Side-chain variants of a minibinder against Lachnospiraceae ZapA

The binder covered a mostly helical surface of the cell division protein ZapA from Lachnospiraceae, running from a loop, across a patch of leucine and isoleucine, to a phenylalanine set among charged residues. All structures and outcomes described here were predicted by computation, and no binding was measured.

Target sequence: MAEKNTVEVVIDGKIYQLSGDATEGYMHEVASYLNQKIYDLKRQISSYNKLDDNLKALLLQINICDDLFREQEKTRRFEREKDEAERESYSVKHDQVKLQIKLENTLKELENTQKRLAELEAREAVREAKEKAISDDRVASIITGVRK

Starting binder sequence: SMSPAERLRAKMKEFRELVKEAEEELEEVKPGPKKTFFQSMLKGLIKAVEKDPEYVEPAIKGAKYLIRAIKAVKKQ

Folding the sequences together gives this model.
Amino acid sequence: MAEKNTVEVVIDGKIYQLSGDATEGYMHEVASYLNQKIYDLKRQISSYNKLDDNLKALLLQINICDDLFREQEKTRRFEREKDEAERESYSVKHDQVKLQIKLENTLKELENTQKRLAELEAREAVREAKEKAISDDRVASIITGVRK
Amino acid sequence: SMSPAERLRAKMKEFRELVKEAEEELEEVKPGPKKTFFQSMLKGLIKAVEKDPEYVEPAIKGAKYLIRAIKAVKKQ
């Protein structure tokens, strides 16, 4: 028989020896939980200690089952919420990648537009310089009496 | 301001109504070990009240817990 942990606990004023593969801490937690449930029953039911032992056991069993199945329902609810959150997280990450690509493309388009603007400004400056040269030549012609 | 007899009759009526509710909820539970277990617990509460009507108030609380447990299993 494999070696097992053994611990003495008090449940409803009686000493029990628990053994198994679980840790001593876990076995104390089980005893503490049972004592809390029994304490709650004693508070809810005056004369609890006078009840038949079979009825006391039945009430405790029902109370534990109520806790267990309600916690199982909470767990299933949390699993559904986790799955939904994971799907949302994936969708957000996918959208983030799309936005990053769009930003890169827009920055590239901005760069190209800036280059085109600089090119057009350079062409305008050349055009203005040519117009000034023609105007200056015309003025010189007027001063010397040569045609416009 | 109910007499002791009137209070007991009211509690017995409340318990019978809870038993009926538990039986109705149990019809919706799939056959199996959980259903058998709930049926056994309900029978135990009924037997306790039949043995001694003084147990009706603890049995009412037991029946309420049992109904909540049955409803939780139905949602699974």

The 76-residue binder faced ZapA with its second and third helices. Helix 2 lay along target L55, L58, Q61, I62, C65 and F69, while helix 3 and the tail after it stretched from the region of target I45 and L51 to target R76. Each round edited the best design so far, called the reference, and was compared with it. Edits always refer to binder residues.

Round 1 made the edit F37I in helix 2, where the phenylalanine had rested against target C65. The modelled interface improved, and the variant became the reference. I37 had no steady contact with ZapA, but binder M41 now reached target C65. Removing the ring may have let the neighbouring methionine settle more fully against the target helix.

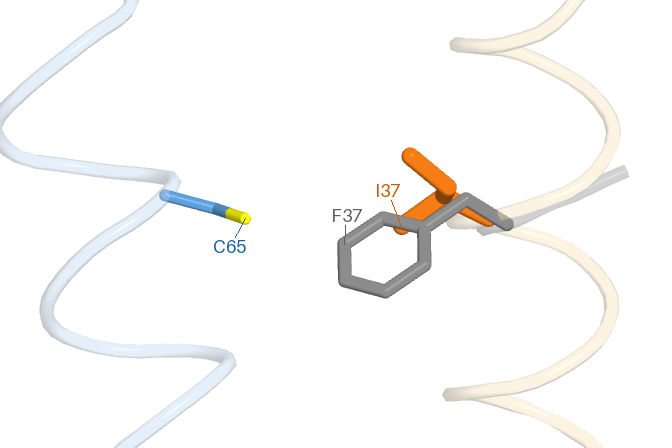
F37I beside target C65, with the old side chain in gray, the new one in orange and the target residue in blue. Throughout, dashed lines are the polar contacts of just the one model drawn; the text follows the consensus of the predictions, so the two can differ.

In round 2, L45F replaced a helix 2 leucine that lay against target L58 and I62. The modelled interface deteriorated sharply, and the reference was kept. No reliable pose was obtained for the variant. Since phenylalanine is also hydrophobic, the likely difficulty was the shape of the side chain on this aliphatic patch.

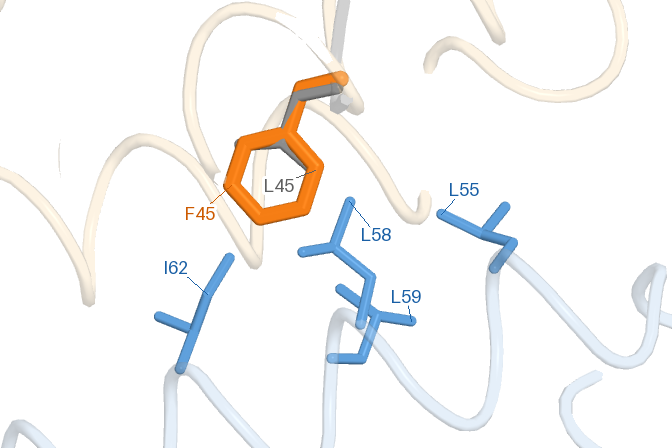
L45F laid onto the reference pose, with target L55, L58, L59 and I62.

Round 3 tested K75A near the end of helix 3, where the lysine had leaned on target E73. The modelled interface was essentially unchanged, and the edit was not carried forward. Alanine only grazed target E73, which suggested that the lysine's contact contributed little.

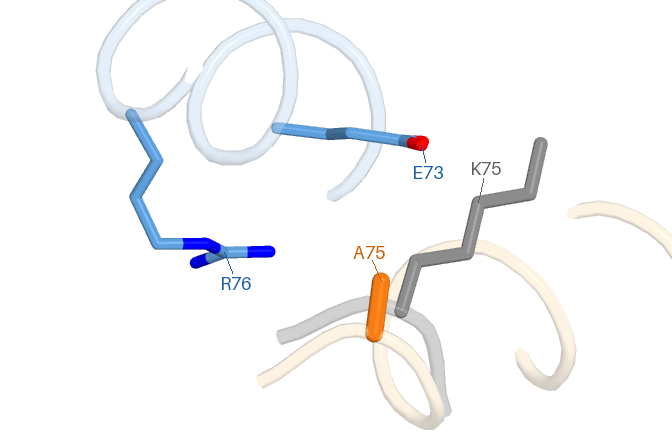
K75A with target E73 and R76.

Y65N, in round 4, removed a helix 3 tyrosine that touched target Q44 and formed a hydrogen bond with it. This made little difference to the modelled interface, so the reference stood. The asparagine bonded to target N63 instead, and one polar contact may have made up for the other.

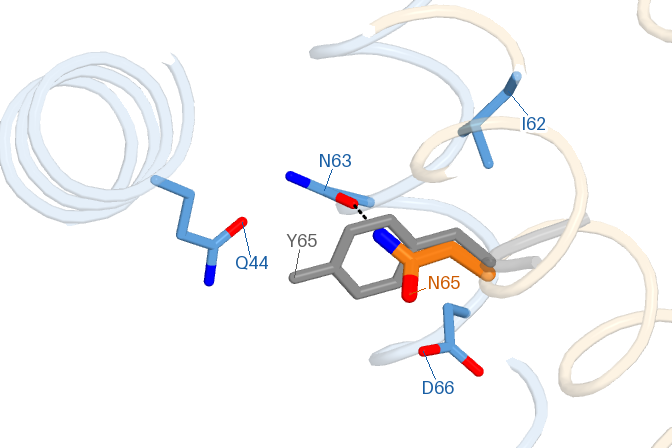
Y65N among target Q44, I62, N63 and D66.

Round 5 introduced Y55H early in helix 3. The tyrosine had covered target L51, D52 and L55, with a hydrogen bond to the backbone of D52. The modelled interface held about level, and tyrosine was retained. Histidine touched only target L55, so a smaller ring appeared sufficient even without the backbone bond.

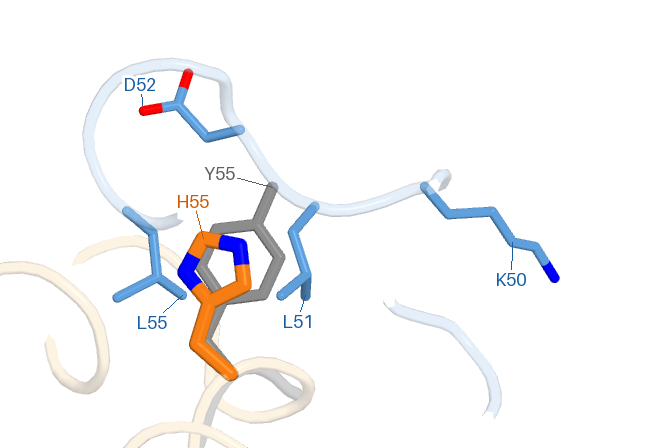
Y55H with target K50, L51, D52 and L55.

Round 6 combined Y55M and A69H in helix 3, replacing the same tyrosine over target L51, D52 and L55 and an alanine that sat against target D66. A large deterioration of the modelled interface followed, and both edits were dropped. The binder could not be placed with confidence. Histidine may have crowded target D66, or position 55 may have needed a ring; the pair did not separate these explanations.

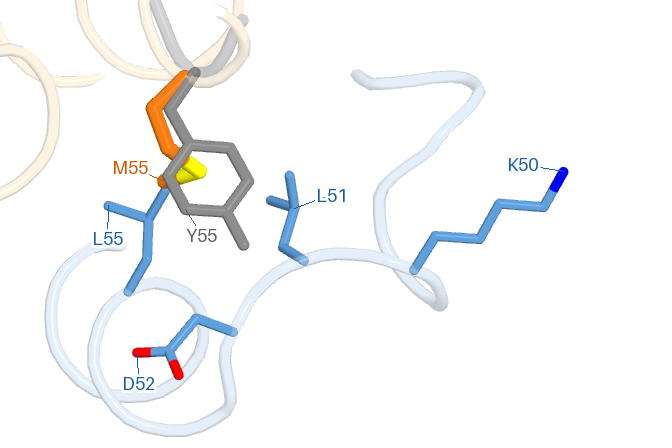
Y55M laid onto the reference pose, with target K50, L51, D52 and L55.

In round 7, L45W was paired with K61S. The leucine had contacted target L58 and I62, while the helix 3 lysine lay along target Q44 and I45 and donated a hydrogen bond to the Q44 backbone. The modelled interface deteriorated severely, leaving the reference in place. There was no trustworthy pose to inspect. Given the result of L45F, a poorly fitting tryptophan was a plausible cause, although the serine could also have contributed.

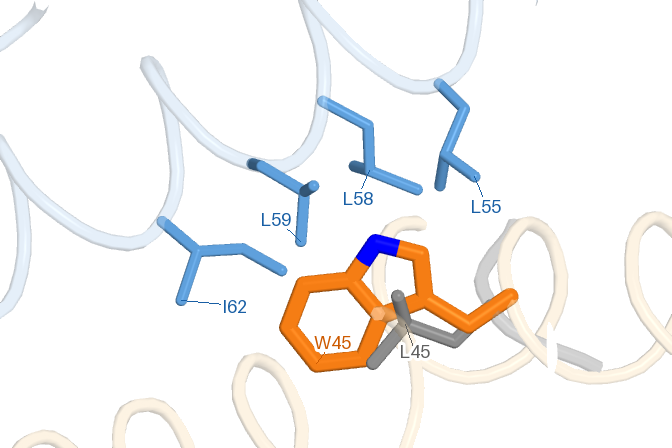
L45W laid onto the reference pose, with target L55, L58, L59 and I62.

Round 8 made the single edit L45I, exchanging the leucine on target L58 and I62 for its isomer. The modelled interface deteriorated greatly, and leucine stayed. The binder's placement was again uncertain. Isoleucine matches leucine in size but branches closer to the backbone, so this site seemed to depend on a particular shape as well as on volume and hydrophobicity.

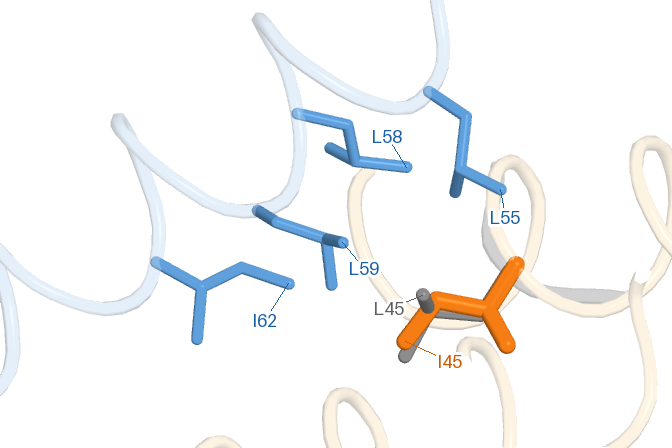
L45I with target L55, L58, L59 and I62.

Round 9 brought A72D and Q76E to the binder's C-terminal end. The helix 3 alanine had nestled against target F69 and R70, and the terminal glutamine had lain on target R76, with hydrogen bonds to it and to target Q72. The modelled interface deteriorated, and neither edit was kept. Binder E76 formed a salt bridge with target R76. Binder D72 still touched target F69 and made a backbone hydrogen bond with target R76, but sat close to the like charge of target D66. Elsewhere, binder Y65 lost its packing against target Q44. Repulsion between the aspartates may have outweighed the new salt bridge, though neither edit was tested alone.

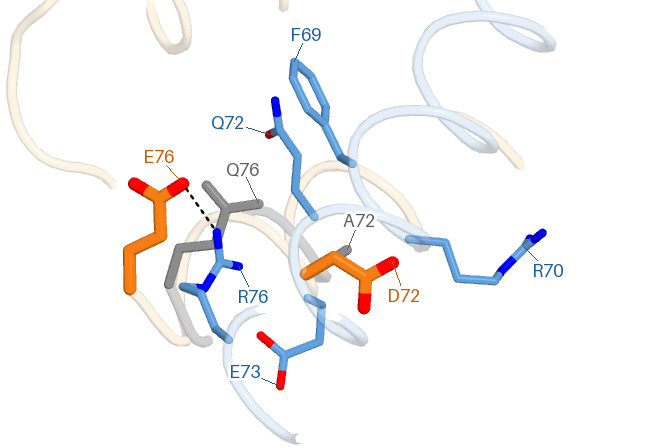
A72D and Q76E with target F69, R70, Q72, E73 and R76.

In round 10, P58A replaced a helix 3 proline in contact with target I45 and L51. The modelled interface improved, and the edit joined F37I in the reference. Alanine touched the same residues, so the contacts did not explain the gain. Proline lacks the amide hydrogen used in helical hydrogen bonding, and alanine may have allowed a more regular helix.

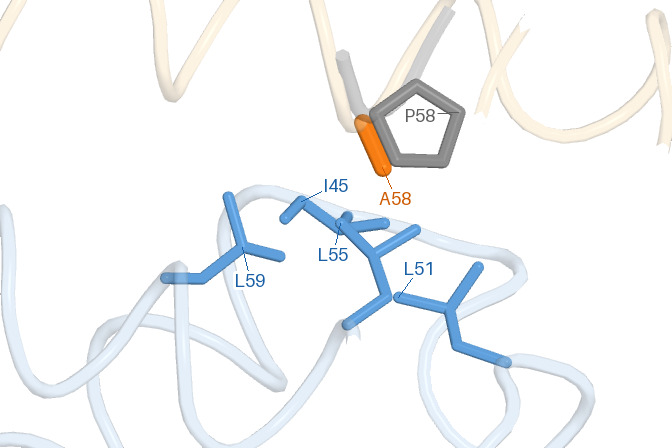
P58A with target I45, L51, L55 and L59.

K51S, in round 11, took away a helix 2 lysine that formed a salt bridge with target D52. The modelled interface stayed much as it was, and the lysine was kept. Serine made no lasting contact with ZapA. The ion pair probably added little, as is common where water competes for both charges.

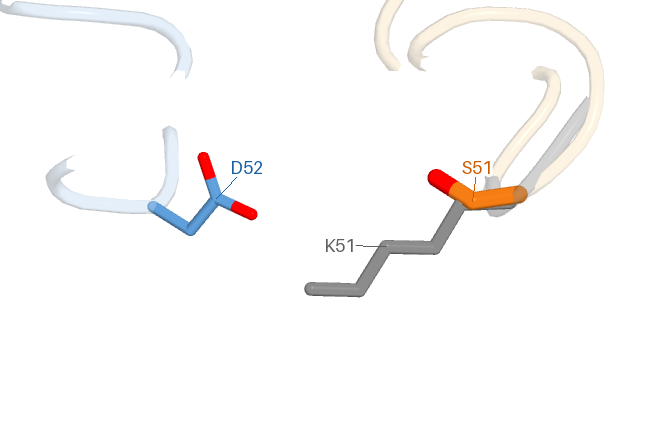
K51S beside target D52.

Round 12 applied V73A to a helix 3 valine lying against target F69. No appreciable change appeared in the modelled interface, and the reference remained. Alanine still reached the ring, which suggested that the valine's extra bulk was dispensable.

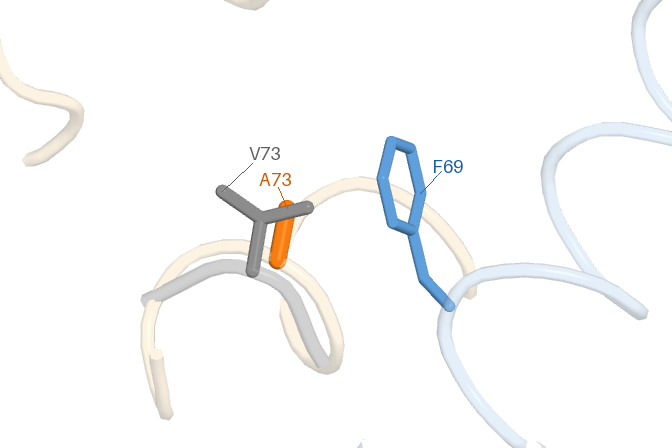
V73A beside target F69.

Round 13 returned to the helix 3 lysine next to target E73 with K75M. The modelled interface neither improved nor deteriorated noticeably, and the edit was set aside. Methionine preserved the contact without the charge. Together with K75A, this implied that neither charge nor length mattered much here.

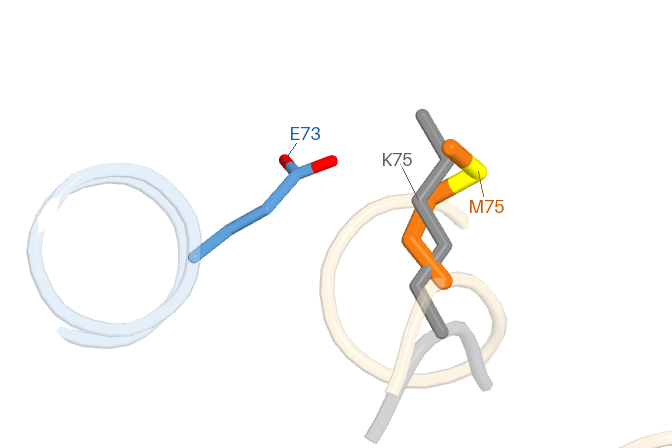
K75M beside target E73.

Round 14 joined Y65M and A72Y in helix 3, changing the tyrosine bonded to target Q44 and the alanine against target F69 and R70. The modelled interface was about the same, so the reference was retained. Binder M65 lay on target I62 and N63, and binder Y72 extended the alanine's contacts to target E73, while binder R68 lost its packing against target R70. Gains and losses may have cancelled, but there appeared to be room for a large neutral residue at position 72.

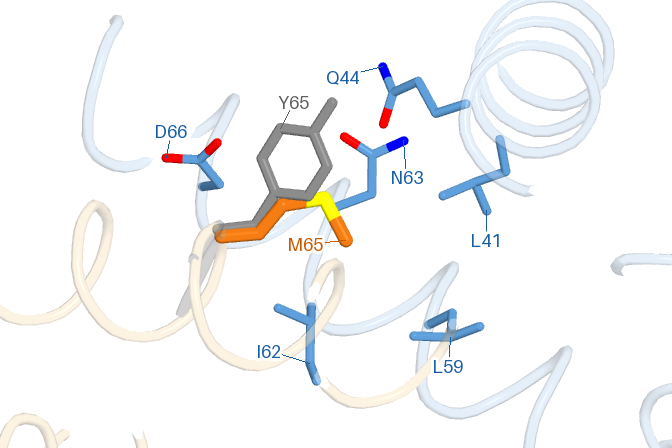
Y65M with target L41, Q44, L59, I62, N63 and D66.

In round 15, M41I was made together with R68Q. The helix 2 methionine had spanned target L58, Q61, I62 and C65. The helix 3 arginine had formed a salt bridge with target D66 while lying against the like-charged target R70. The modelled interface deteriorated steeply, and the pair was discarded. No dependable pose emerged. A shorter, branched residue may have failed to fill the methionine's place, the lost salt bridge may have mattered, or both.

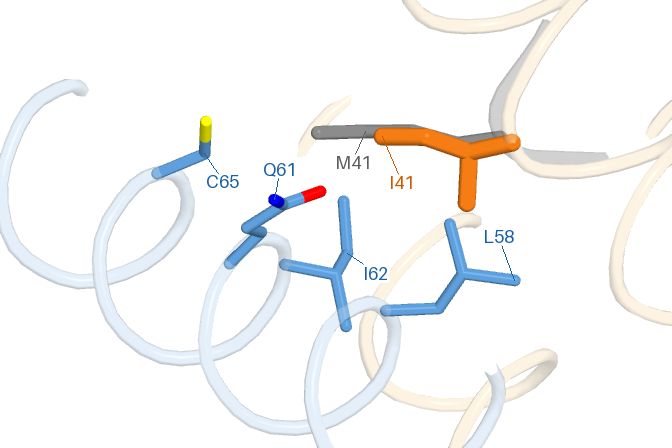
M41I with target L58, Q61, I62 and C65.

Round 16 combined I37L in helix 2 with K61V in helix 3. In the reference, the isoleucine had no consistent contact with ZapA, and the lysine by then touched only target I45. The modelled interface improved, and both edits entered the reference. Binder L37 brushed target C65, and binder V61 rested on target Q44 and I45. Binder E57 also gained packing against target I45 and hydrogen bonds to target S47 and the backbone of target S46. A compact hydrophobic residue at position 61 may have let helix 3 fit this loop more closely, although the gain could not be assigned to either edit alone.

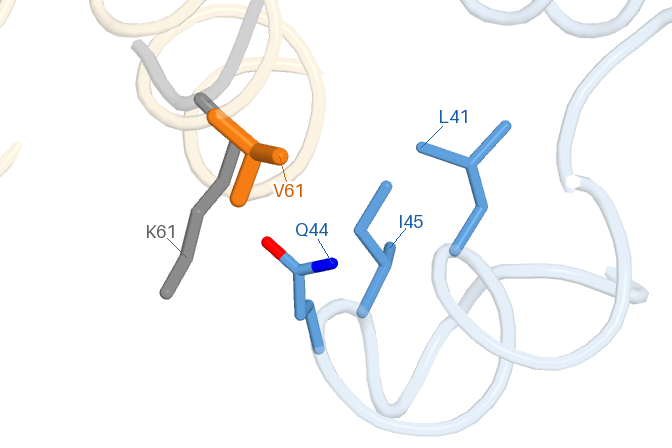
K61V with target L41, Q44 and I45.

The best design overall came from round 16 and differed from the start by F37L, P58A and K61V. Its modelled interface was greatly improved over the starting one and was predicted with confidence.

Final binder sequence: SMSPAERLRAKMKEFRELVKEAEEELEEVKPGPKKTLFQSMLKGLIKAVEKDPEYVEAAIVGAKYLIRAIKAVKKQ

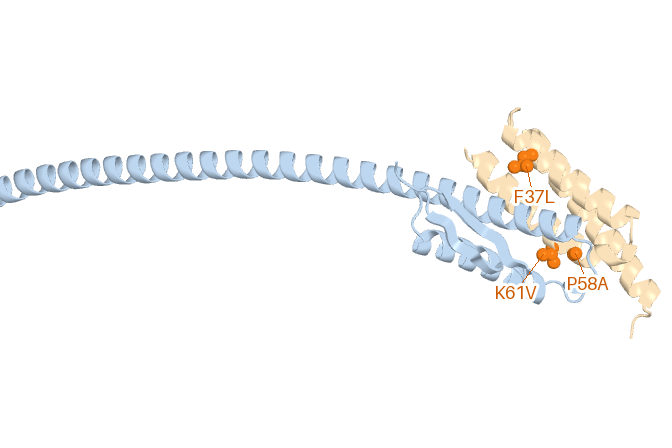
The whole final complex, with ZapA in pale blue, the binder in pale orange and the side chains that differ from the start (F37L, P58A and K61V) as orange spheres.

Taken together, the predictions favored a binder that fitted target L58 and I62 closely. The clearest preference was for leucine at binder position 45. Methionine at 41 on the same patch, and arginine at 68 and alanine at 69 against target D66, also seemed worth keeping, though that evidence came only from paired edits. Facing the target loop around I45 and L51, the favored binder had alanine at 58, valine at 61, a hydrogen-bonding glutamate at 57 and a tyrosine at 55, for which histidine could substitute. An aliphatic residue was preferred to phenylalanine at 37. Binder positions 51, 65, 73 and 75 tolerated the replacements tried. The predictions argued against aromatic residues or isoleucine at 45, proline at 58, the pairs M41I with R68Q and Y55M with A69H, and, more tentatively, a negative charge at 72 near target D66.